# Side-chain changes in an antibody Fv against Q58428

The starting design is an antibody Fv that uses loops from both chains to sit on a largely loop-built surface of the target, UniProt Q58428.

Target: SGGKDINYIEVNYEIKKGSLFPPGFVDCNENISYNDEVVLIKDDTFLGIGRALMSGFEMKKAKHGALVNIRNVKS

Starting design: VH: QITLKESGPTLVKPTQTLTLTCSFSGFSLTTSGMGVGWIRQPPGKALEWLALIDYDDDKYHTTSLKTRLTISKDTSKNQVVLTMTNMDPVDTATYYCARYYYDFYSGSTYFDYWGQGTTVTVSS VL: ELVLTQPPSVSAAPGQKVTISCSGSSSNILNNYVSWYQQLPGTAPKLLIYDNNKRPSGIPDRFSGSKSGTSATLGITGLQTGDEADYYCGTWDSTRRGYVFGGGTELTVL

H: and L: mark the binder's heavy and light chains, and target residues have no prefix. Numbering is sequential along each chain and follows no antibody scheme. All structures and effects on binding here are computed, not measured.

The heavy chain surrounds K63 and H64. H:D56 and H:D58 form salt bridges with the lysine, while H:D54, H:Y60, H:Y100 and H:Y102 meet the histidine. The light chain also reaches H64 and covers S19, F21, Y34, L53, G65, A66 and N69.

## H:F104I

Q: H:F104 in CDR-H3 rests against P23. What happens with isoleucine there?

A: Predicted affinity holds about level, and the starting design is kept. Isoleucine only grazes P23, and H:D58 stops packing against K63, but neither loss seems costly.

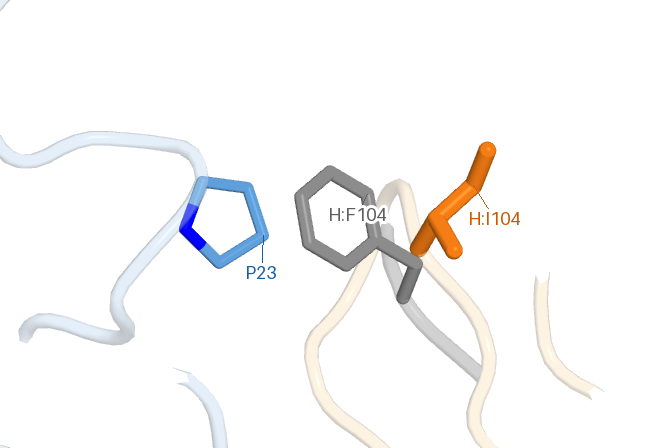
H:F104I beside P23, with the old side chain in gray, the new one in orange and the target in blue. The close-ups each come from a single predicted structure, whose polar contacts are dashed; only those that persist from model to model count as bonds in the text.

## H:S106V

Q: H:S106 in CDR-H3 just brushes F21. How does valine compare?

A: The variant is predicted to bind worse. Valine makes no more of F21 than serine does. H:F104 and H:Y105 gain packing, but H:Y102 loses its hold on K63, including a hydrogen bond to the backbone, which may outweigh those gains.

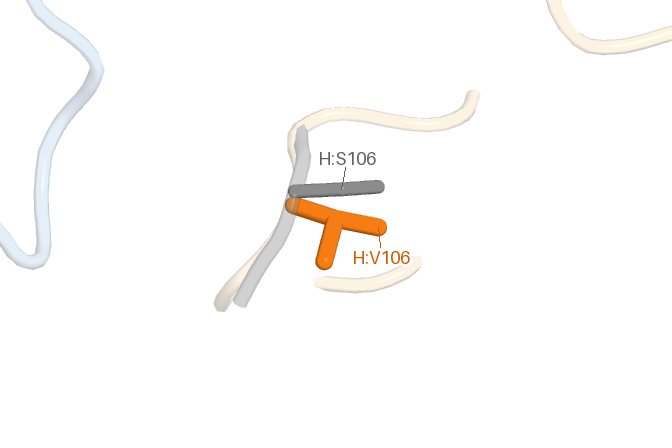
The site of H:S106V.

## H:F104Y

Q: What if H:F104, lying against P23, becomes tyrosine?

A: Predicted affinity rises, making this the best design so far. The ring still lies on P23, and the contacts do not explain the gain. Possibly the hydroxyl suits a partly exposed position.

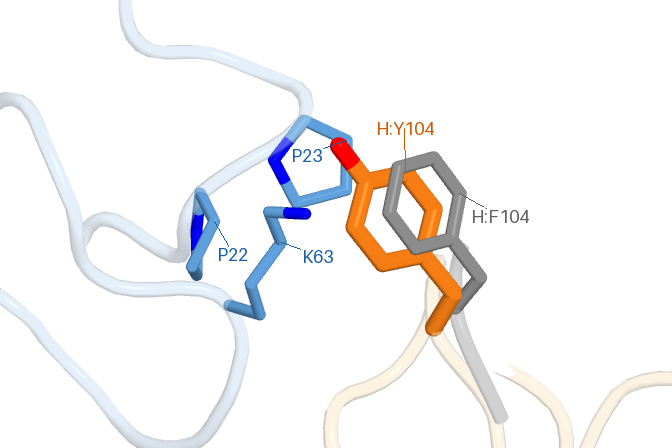
H:F104Y with P22, P23 and K63.

## L:S94M

Q: L:S94 in CDR-L3 touches L53 and hydrogen-bonds to the A66 backbone. What does methionine do?

A: Predicted affinity falls. Methionine lies against G65 and A66 but gives up both serine contacts, and hydrogen bonds from H:D54 to H64 and L:N31 to S19 disappear. A long nonpolar side chain probably fits this spot less well than a small hydroxyl.

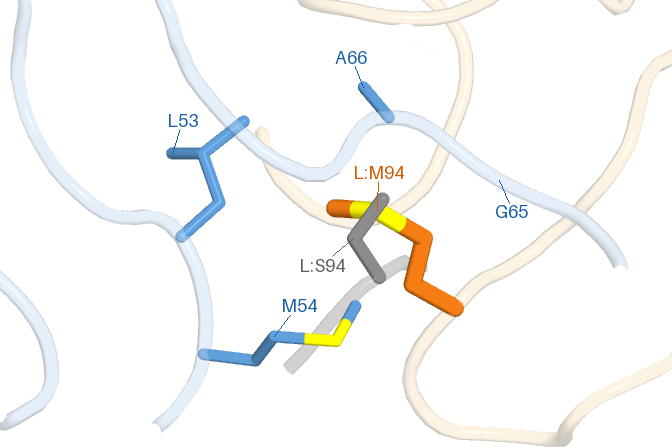
L:S94M with L53, M54, G65 and A66.

## H:T109Y

Q: H:T109 in CDR-H3 has no lasting contact with the target. How does tyrosine fare?

A: The variant is predicted to bind about as well and is not kept. The ring only skims G65, while a few contacts elsewhere lapse, including the H:D54 bond to H64. Bulk alone appears to offer little here.

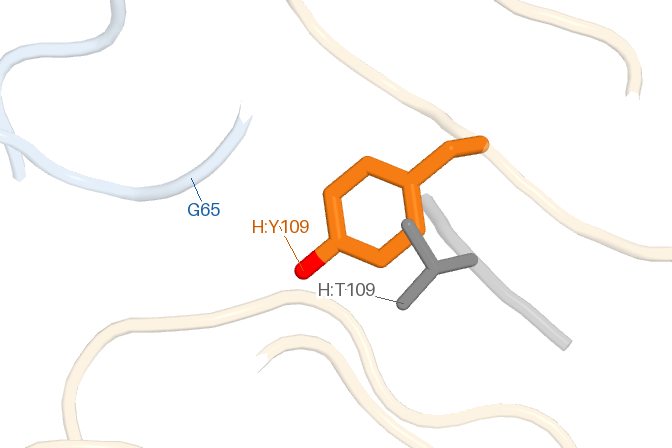
H:T109Y near G65.

## H:T109E

Q: What about glutamate in place of the same unengaged H:T109?

A: Predicted affinity rises sharply, and the change joins H:F104Y in the best design so far. Glutamate presses against H64 and hydrogen-bonds to both it and the G65 backbone. H:Y100 gives up its own bond to H64, and H:Y104 gains contact with P22. The carboxylate likely supplies an acceptor at a distance threonine cannot reach.

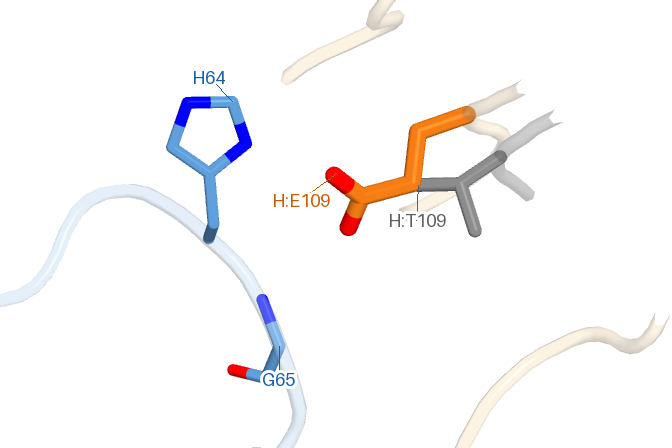
H:T109E with H64 and G65.

## H:E109A

Q: H:E109 now bonds to H64 and G65. What follows from changing it to alanine?

A: This variant is predicted to bind worse, so glutamate stays. Alanine makes no steady contact. H:Y100 regains its bond to H64, apparently without making up the loss, and L:R97 comes near the similarly charged K61.

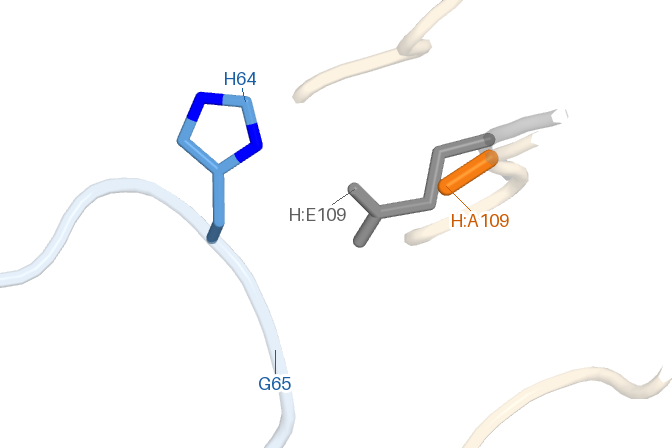
H:E109A with H64 and G65.

## L:T95S

Q: L:T95 in CDR-L3 sits against Y34 and hydrogen-bonds to the L53 backbone. How does serine compare?

A: Predicted affinity hardly moves, and the change is set aside. Serine keeps the Y34 contact without the bond to L53, suggesting that this bond matters little. L:R97 also loses a salt bridge with E58 and approaches K61.

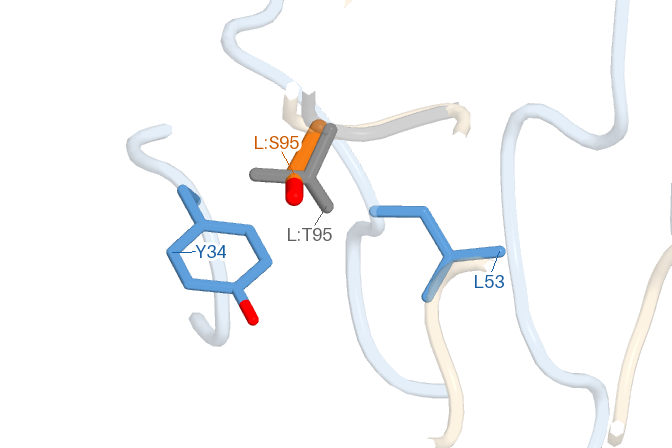
L:T95S with Y34 and L53.

## L:T95H

Q: And if histidine replaces L:T95, with its contacts to Y34 and L53?

A: The variant is predicted to bind better and becomes the best design so far. Histidine touches Y34 but makes no bond to L53. Elsewhere, H:E109 retains only its hydrogen bond to H64, and L:S94 leaves L53. These losses do not account for a gain, though an imidazole may fit the tyrosine ring better than threonine or serine does.

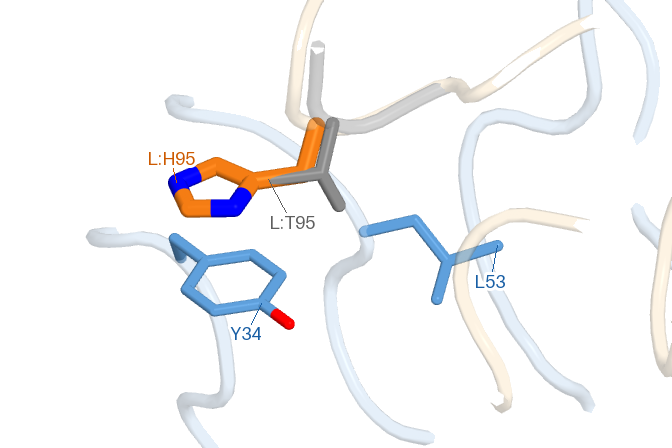
L:T95H with Y34 and L53.

## L:L30D

Q: L:L30 in CDR-L1 lightly touches S19 and N69. What does aspartate do there?

A: Predicted binding is essentially unchanged, and leucine is retained. Aspartate makes the same glancing contacts and seems to find no partner for its charge.

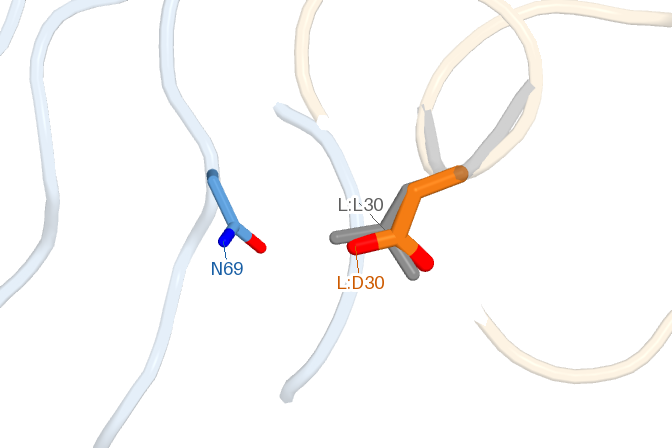
L:L30D near N69.

## L:L30T

Q: What if L:L30, at the fringe of S19 and N69, becomes threonine?

A: Here predicted affinity falls. Threonine has no lasting contact, and packing is lost between L:N31 and S19 and between H:Y105 and P23, although the heavy chain gains contacts along K63 to G65. Since aspartate is tolerated, lost hydrophobicity is an unlikely cause. Branching next to the backbone may instead disturb the loop.

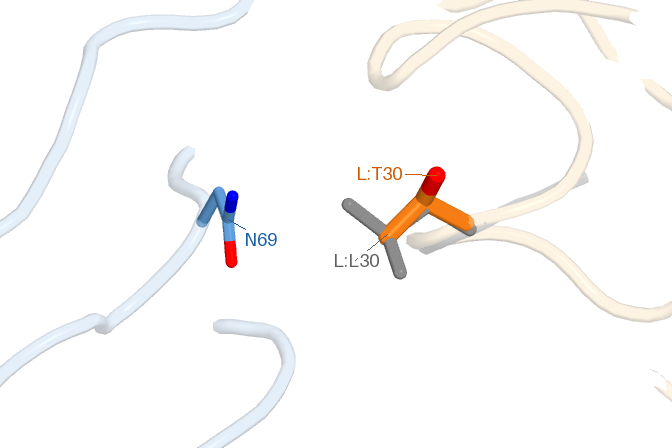
L:L30T near N69.

## L:S27H

Q: L:S27 in CDR-L1 lies just within reach of Y34 and L53. How does histidine fare?

A: It is predicted to bind far worse. Histidine settles against Y34, but CDR-H3 contacts rearrange. Despite some gains, H:Y102 loses packing with K63, H:Y104 with P22 and H:Y105 with P23. A second ring by Y34 may shift the whole Fv, though the contacts do not clearly explain so large a drop.

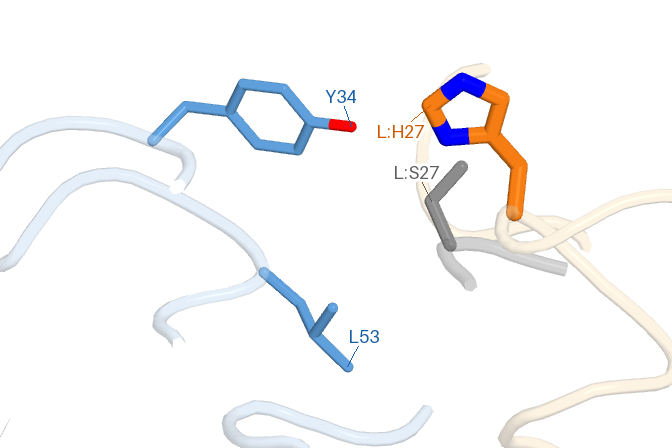
L:S27H with Y34 and L53.

## H:E109L

Q: In the best design so far, H:E109 hydrogen-bonds to H64. What happens with leucine?

A: The change lowers predicted affinity. Leucine lies against H64 but cannot hydrogen-bond to it. H:D54 loses its bond to that histidine too, while H:Y100 trades packing for one. This suggests that the position needs polar chemistry as well as reach.

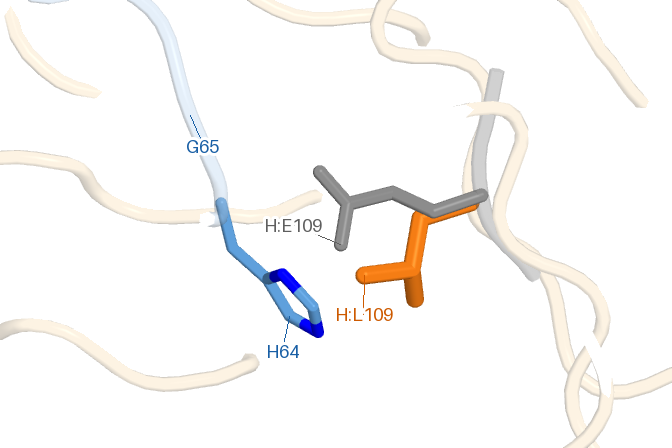
H:E109L with H64 and G65.

## H:D56W

Q: H:D56 in CDR-H2 forms a salt bridge with K63. How does tryptophan compare?

A: With tryptophan, the Fv is predicted to bind worse. The indole rests on K63, as H:Y104 now does, while H:D58 and H:Y100 lose packing. Nonpolar contact with the lysine probably cannot replace the charge pair.

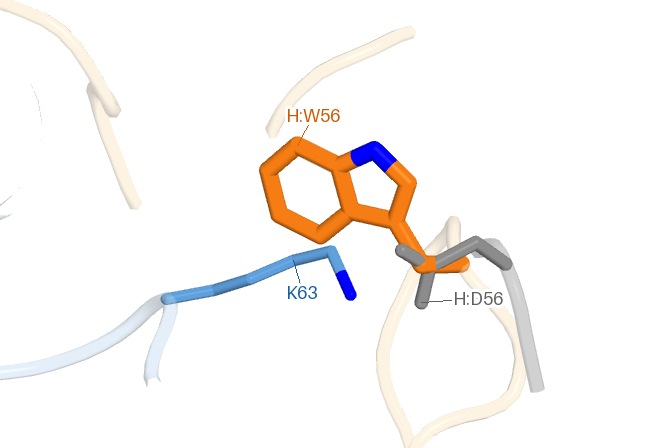
H:D56W beside K63.

## H:F104Y + H:T109E + L:T95H

The best design overall carries these three changes. It is predicted to bind far better than the start, and its interface is modelled with confidence.

Final design: VH: QITLKESGPTLVKPTQTLTLTCSFSGFSLTTSGMGVGWIRQPPGKALEWLALIDYDDDKYHTTSLKTRLTISKDTSKNQVVLTMTNMDPVDTATYYCARYYYDYYSGSEYFDYWGQGTTVTVSS VL: ELVLTQPPSVSAAPGQKVTISCSGSSSNILNNYVSWYQQLPGTAPKLLIYDNNKRPSGIPDRFSGSKSGTSATLGITGLQTGDEADYYCGTWDSHRRGYVFGGGTELTVL

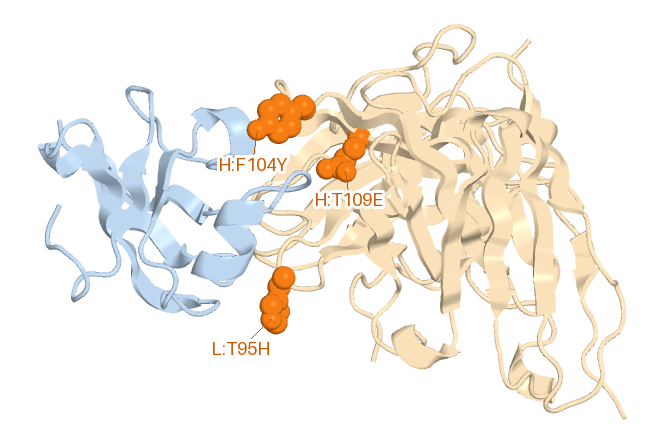
The final complex, with the target in pale blue, the binder in pale orange and side chains that differ from the start as orange spheres.

## What this target wants from a binder

The predictions favor acidic and aromatic side chains around K63 and H64. H:D56 and H:D58 pair with the lysine, H:D54 and H:E109 hydrogen-bond to the histidine, and H:Y60, H:Y100, H:Y102 and L:W92 enclose them. Glutamate at H:109 brings the largest predicted gain, which alanine, leucine and tyrosine do not match.

Around that core, they favor tyrosine at H:104 against P22 and P23, and histidine at L:95 against Y34. Small polar residues supply further hydrogen bonds, L:N31 to S19 and both L:N32 and L:S94 to the A66 backbone, while L:R97 pairs with E58.

They disfavor trading the polar contacts of H:D56, H:E109 or L:S94 for nonpolar packing, as well as valine at H:106, threonine at L:30 and especially histidine at L:27. A new local contact can come with losses elsewhere, so each change is best judged across the whole interface.